Substitutions in a minibinder against maleate cis-trans isomerase

The binder covers a mostly helical surface of maleate cis-trans isomerase from unclassified Theionarchaea, together with an adjoining loop. This surface mixes leucine and tyrosine side chains with acidic ones, and the 89-residue binder meets it mainly through its first helix.

Target sequence: MHLGLIIPSSNTVMEDELTLYVTVHSTRISLKNVDETSLKKMNQELSKAVDLISDCHPDAIVYGCTSGSFIEDVEKILKKNPIPAITTSSAVVSALHTLGAKTVSVATPYTDEINQKEKAFLESKGFTVKDIKGLGLLNNIEIGNQGPEAAYNLAKSLKKADVIFISCTNFKTFDAIYDLEDELSIPVISSNSASLWGAYKAANKKEKIYLGKLLEEYL

Starting binder sequence: GKRVRSYQEEMNLLGLLKNFLVLMKRDYRKAKKEGKVKDGLKAVRELEEKNKKEIQKKYPDADKEEFENFLKEEYGENYKENILKKLER

All structures and binding effects described here are computed by a prediction model, and none is measured in a laboratory. Each mutant is compared with the parent sequence, meaning the best design up to that point.

1. What does N19E do in the binder's first helix, where the asparagine rests against target Y210? Prediction: Predicted affinity rises sharply, and this mutant becomes the parent sequence. The glutamate contacts target Y21, I209 and Y210 and hydrogen-bonds to the Y210 backbone, so its longer reach probably anchors the helix to that loop. Elsewhere, binder R26 gains packing and a backbone hydrogen bond with target Y178, and binder R29 a salt bridge to target D179, while binder Q8 loosens from target T19 and T23.

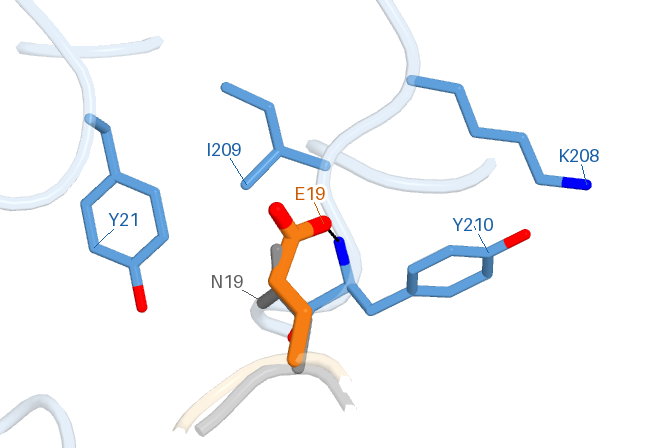
N19E beside target Y21, K208, I209 and Y210, with the old side chain gray, the new one orange and target residues blue. Only one of the repeated predictions is pictured each time, with dashes for its possible hydrogen bonds; only those that persist from model to model count as bonds in the text.

2. Binder V22, in the same helix, sits against target Y178 and Y210. How does V22M fare? Prediction: The mutant is far inferior by the score, and valine stays. Methionine keeps contact with Y178 but loses Y210, suggesting that a long, flexible chain fits these rings less well than a compact, branched one.

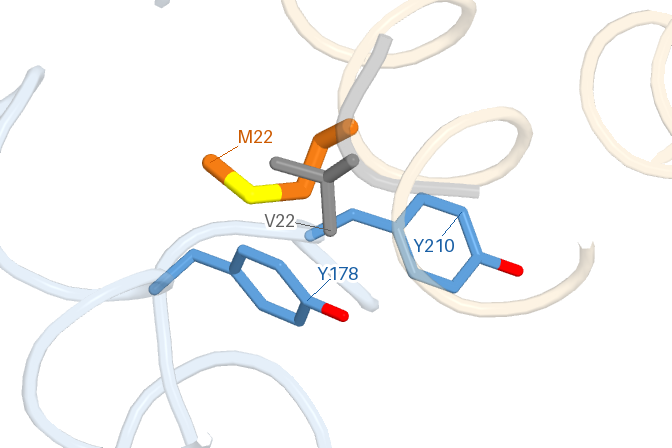
V22M with target Y178 and Y210.

3. What follows from M11R, earlier in the first helix, where methionine touches target T19? Prediction: This mutant is expected to be a stronger binder, and M11R joins N19E in the parent sequence. Arginine lies along target D16, T19 and L20, hydrogen-bonding to T19 and the D16 backbone. These additions appear to outweigh the loss of the backbone hydrogen bond between binder R26 and target Y178.

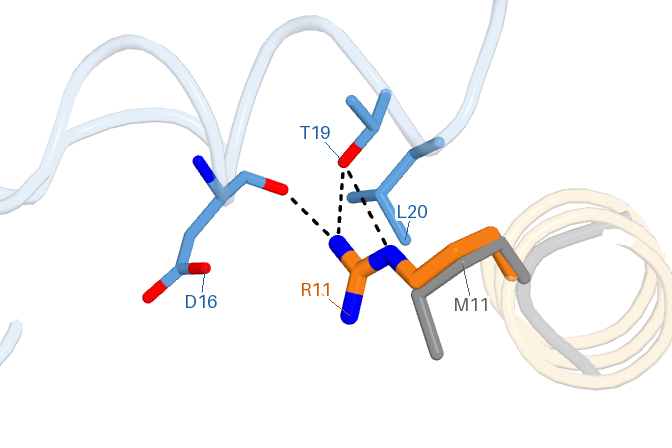
M11R with target D16, T19 and L20.

4. Binder R11 now combines packing and hydrogen bonds on that target helix. What is the effect of R11W? Prediction: Predicted affinity falls, so arginine is kept. Tryptophan still covers target D16, T19 and L20 but lacks the hydrogen bonds, which implies that bulk alone cannot replace arginine's polar end.

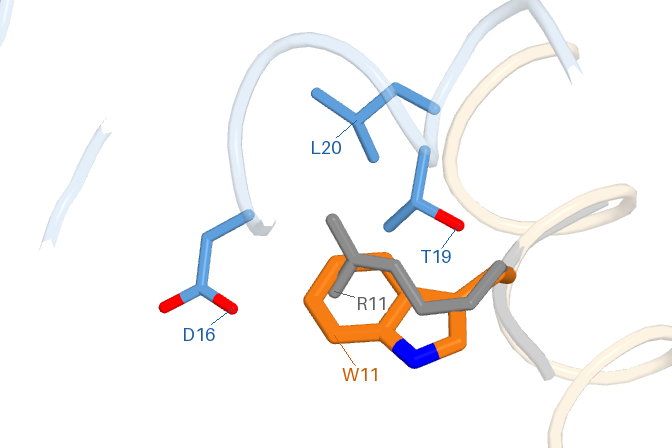
R11W beside target D16, T19 and L20.

5. How does R11L compare, placing leucine where arginine meets target D16, T19 and L20? Prediction: By the score it is inferior, and the parent sequence stands. Leucine reaches only T19. As with methionine and tryptophan, the missing hydrogen bonds are a likely reason.

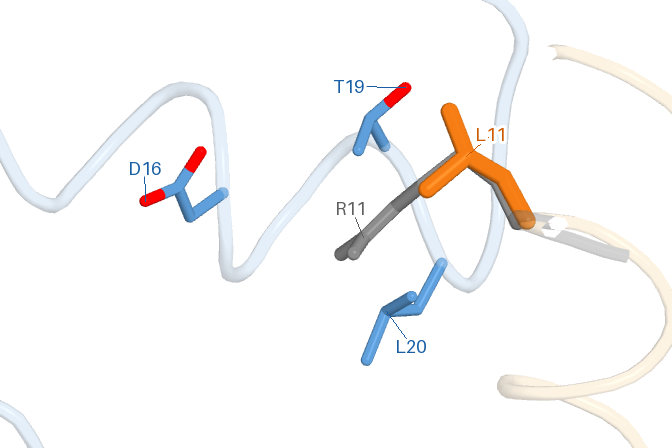
R11L near target D16, T19 and L20.

6. Binder D63 lies in a loop and has no lasting contact with the target. What does D63T change? Prediction: Predicted affinity is about level, and the substitution is not carried forward. Threonine also stays clear of the target, so removing this charge probably matters little to the interface.

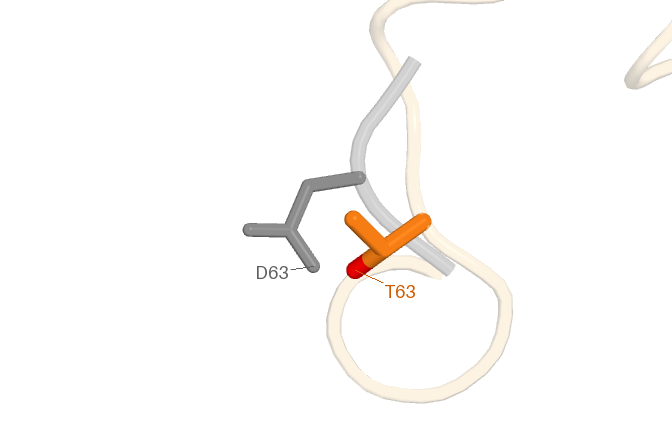
D63T, with no target residue near enough to draw.

7. What happens with N69D in the binder's third helix, where asparagine is away from the interface? Prediction: The mutant is comparable by the score, and asparagine remains. Aspartate finds no target partner either. The backbone hydrogen bond between binder R26 and target Y178 returns, without evident benefit.

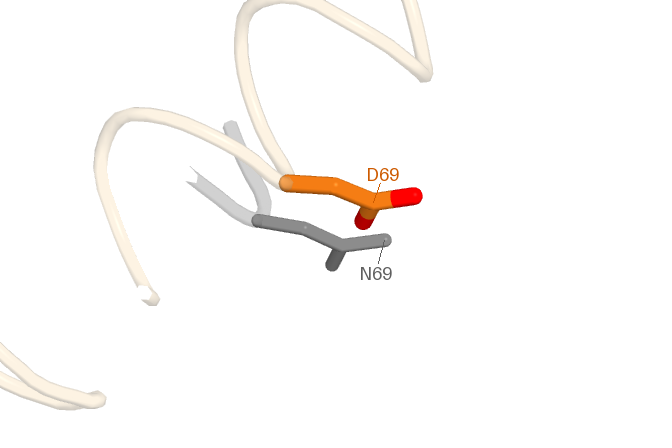
N69D, with no target residue within drawing distance.

8. V22G removes the side chain that meets target Y178 and Y210. How does the design respond? Prediction: A much weaker binder is expected, and valine is retained. Glycine only grazes Y178, and binder K25 also loses its packing against that tyrosine. Lost nonpolar contact is a plausible cause, perhaps compounded by glycine's tendency to destabilize helices.

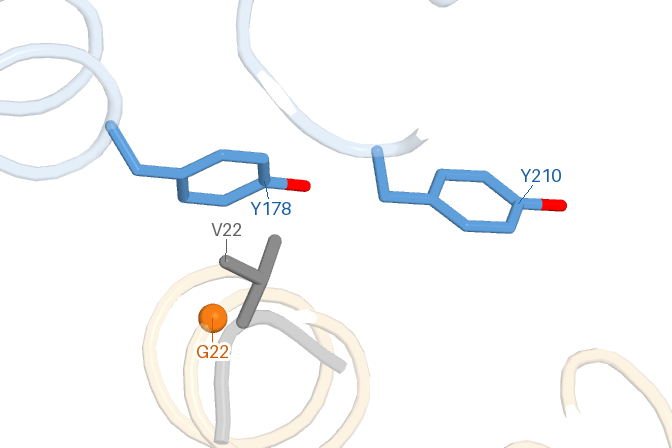
V22G beside target Y178 and Y210.

9. In the first helix, binder K18 leans on target L20 and forms a salt bridge with target D175. What comes of K18V? Prediction: Predicted affinity falls, leaving lysine in place. Valine merely brushes target L20 and Y21, the salt bridge disappears, and binder L14 loses contact with L20. Lysine seems to suit this site by offering both a long hydrocarbon stem and a positive tip.

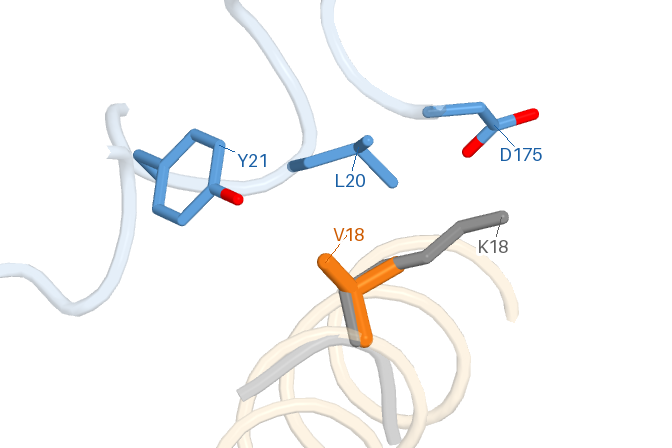
K18V with target L20, Y21 and D175.

10. Farther along that helix, binder R26 pairs with the negative charge of target E216. What does R26L bring? Prediction: The result is far inferior by the score and is set aside. Leucine settles against target Y178, but the E216 salt bridge is gone, as is the one between binder R29 and target D179. Nonpolar contact apparently cannot make up for charge pairing in this acidic region.

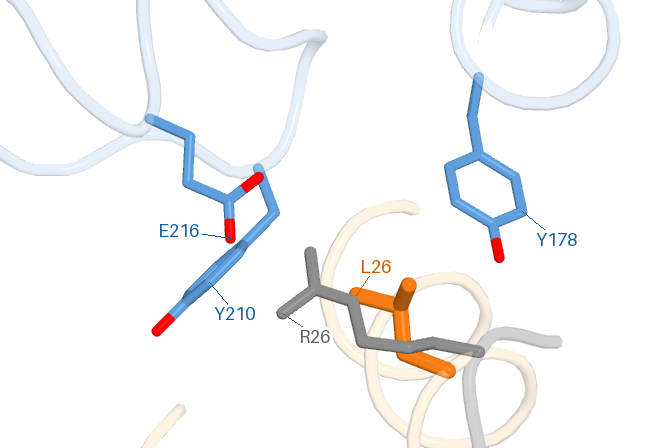
R26L with target Y178, Y210 and E216.

11. Binder E73, in the third helix, makes no consistent target contact. How does neutralizing it with E73Q turn out? Prediction: The mutant is expected to bind about as well as the parent sequence, which is kept. Glutamine likewise stays off the target, suggesting that this charge contributes little.

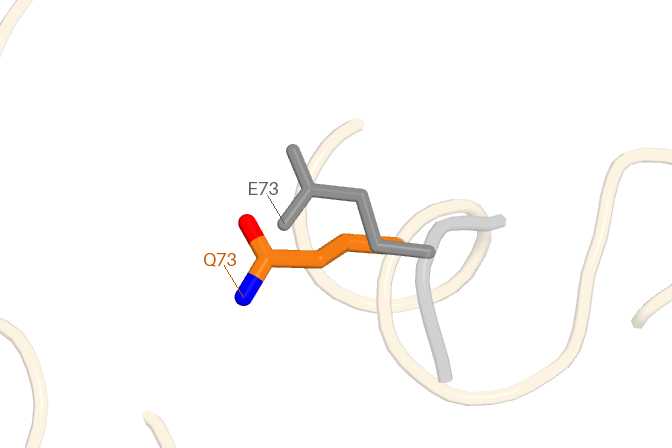
E73Q, with no target residue close enough to show.

12. What about K86Y in the binder's fourth helix, where lysine has no regular target partner? Prediction: Predicted affinity hardly moves, and the substitution is not adopted. Tyrosine gains no partner of its own. Target Y210 loses contact with binder V22 but gains it with binder E54, and binder Q8 meets target T23; these shifts may offset one another.

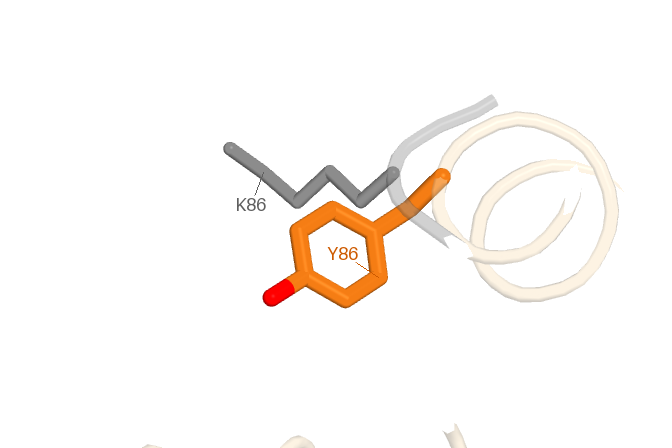
K86Y, with no target residue in drawing range.

13. Binder G15, in the first helix, only skims target L20 and Y21. What results when G15T adds a side chain? Prediction: This is expected to be a weaker binder, so glycine stays. Threonine contacts both residues and hydrogen-bonds to the L20 backbone, gains that do not explain the decline. Binder R11 does lose its packing against target T19, so the added bulk may disturb the neighboring fit.

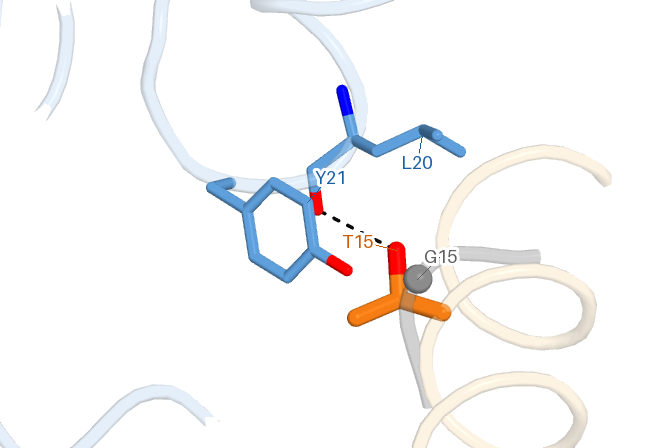
G15T with target L20 and Y21.

14. How does V22W perform, putting an aromatic ring system where valine meets target Y178 and Y210? Prediction: Predicted affinity falls steeply, and the parent sequence is unchanged. Tryptophan touches both tyrosines and target E216, so lost contact is not the explanation. Taken with methionine and glycine, it suggests that the site favors valine's size and shape.

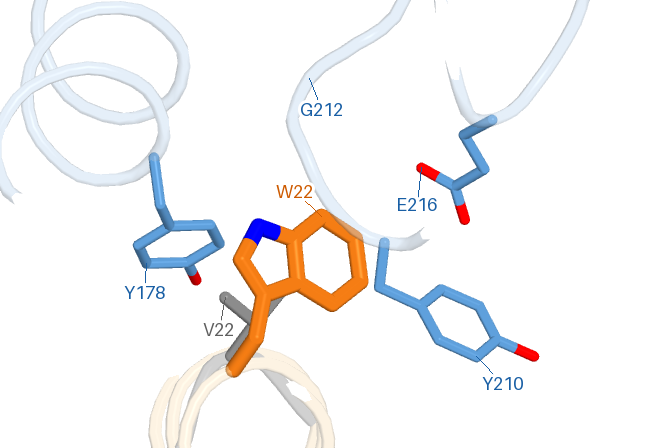
V22W with target Y178, Y210, G212 and E216.

15. Early in the first helix, binder Q8 makes only glancing contact with target T19 and T23. What does Q8H do? Prediction: The score leaves the two designs roughly even, and glutamine is retained. Histidine just brushes T23, consistent with a position at the rim of the interface.

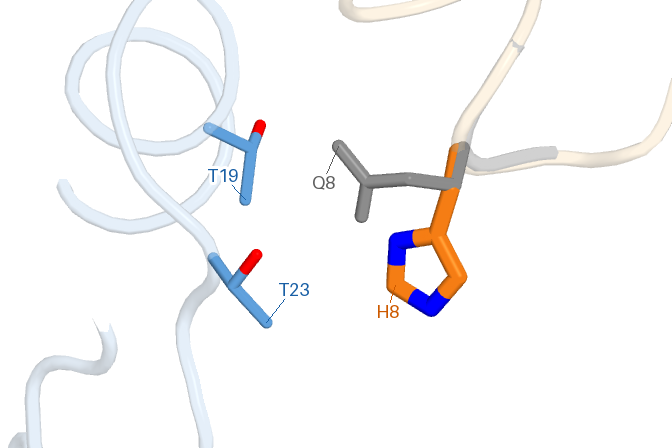
Q8H with target T19 and T23.

The best design overall carries N19E and M11R. It is expected to be a much stronger binder than the starting sequence, and its interface is modelled with confidence.

Final binder sequence: GKRVRSYQEERNLLGLLKEFLVLMKRDYRKAKKEGKVKDGLKAVRELEEKNKKEIQKKYPDADKEEFENFLKEEYGENYKENILKKLER

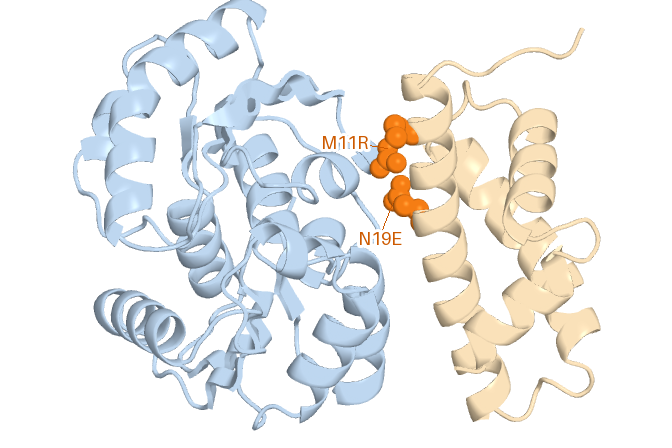
The final complex, with the target pale blue, the binder pale orange and the substituted side chains E19 and R11 as orange spheres.

What does this target want from a binder? The predictions favor a helix that combines close packing with well-placed polar groups. At binder position 11 they favor arginine, which lies along the target and hydrogen-bonds to its D16 and T19. At position 19 they favor glutamate, which reaches the backbone of target Y210. Binder L14 covers target L20, binder L23 meets target Y210, and a compact valine at position 22 fits against target Y178 and Y210.

Long, positively charged side chains suit the acidic residues around this core. Binder K18 pairs with target D175, K25 with target D179, R26 with target E216, and R29 with target D179 and D182, although only K18 and R26 are probed by substitution. Beyond the first helix, and also untested, binder K58 hydrogen-bonds to the backbone of target K208, and binder R89 pairs with target E149 and D179.

The predictions most strongly disfavor replacing binder V22 with glycine, methionine or tryptophan, or R26 with leucine. They also disfavor the nonpolar alternatives tried at positions 11 and 18, and threonine in place of G15. The substitutions at the rim or away from the interface, at positions 8, 63, 69, 73 and 86, leave predicted affinity about where it is.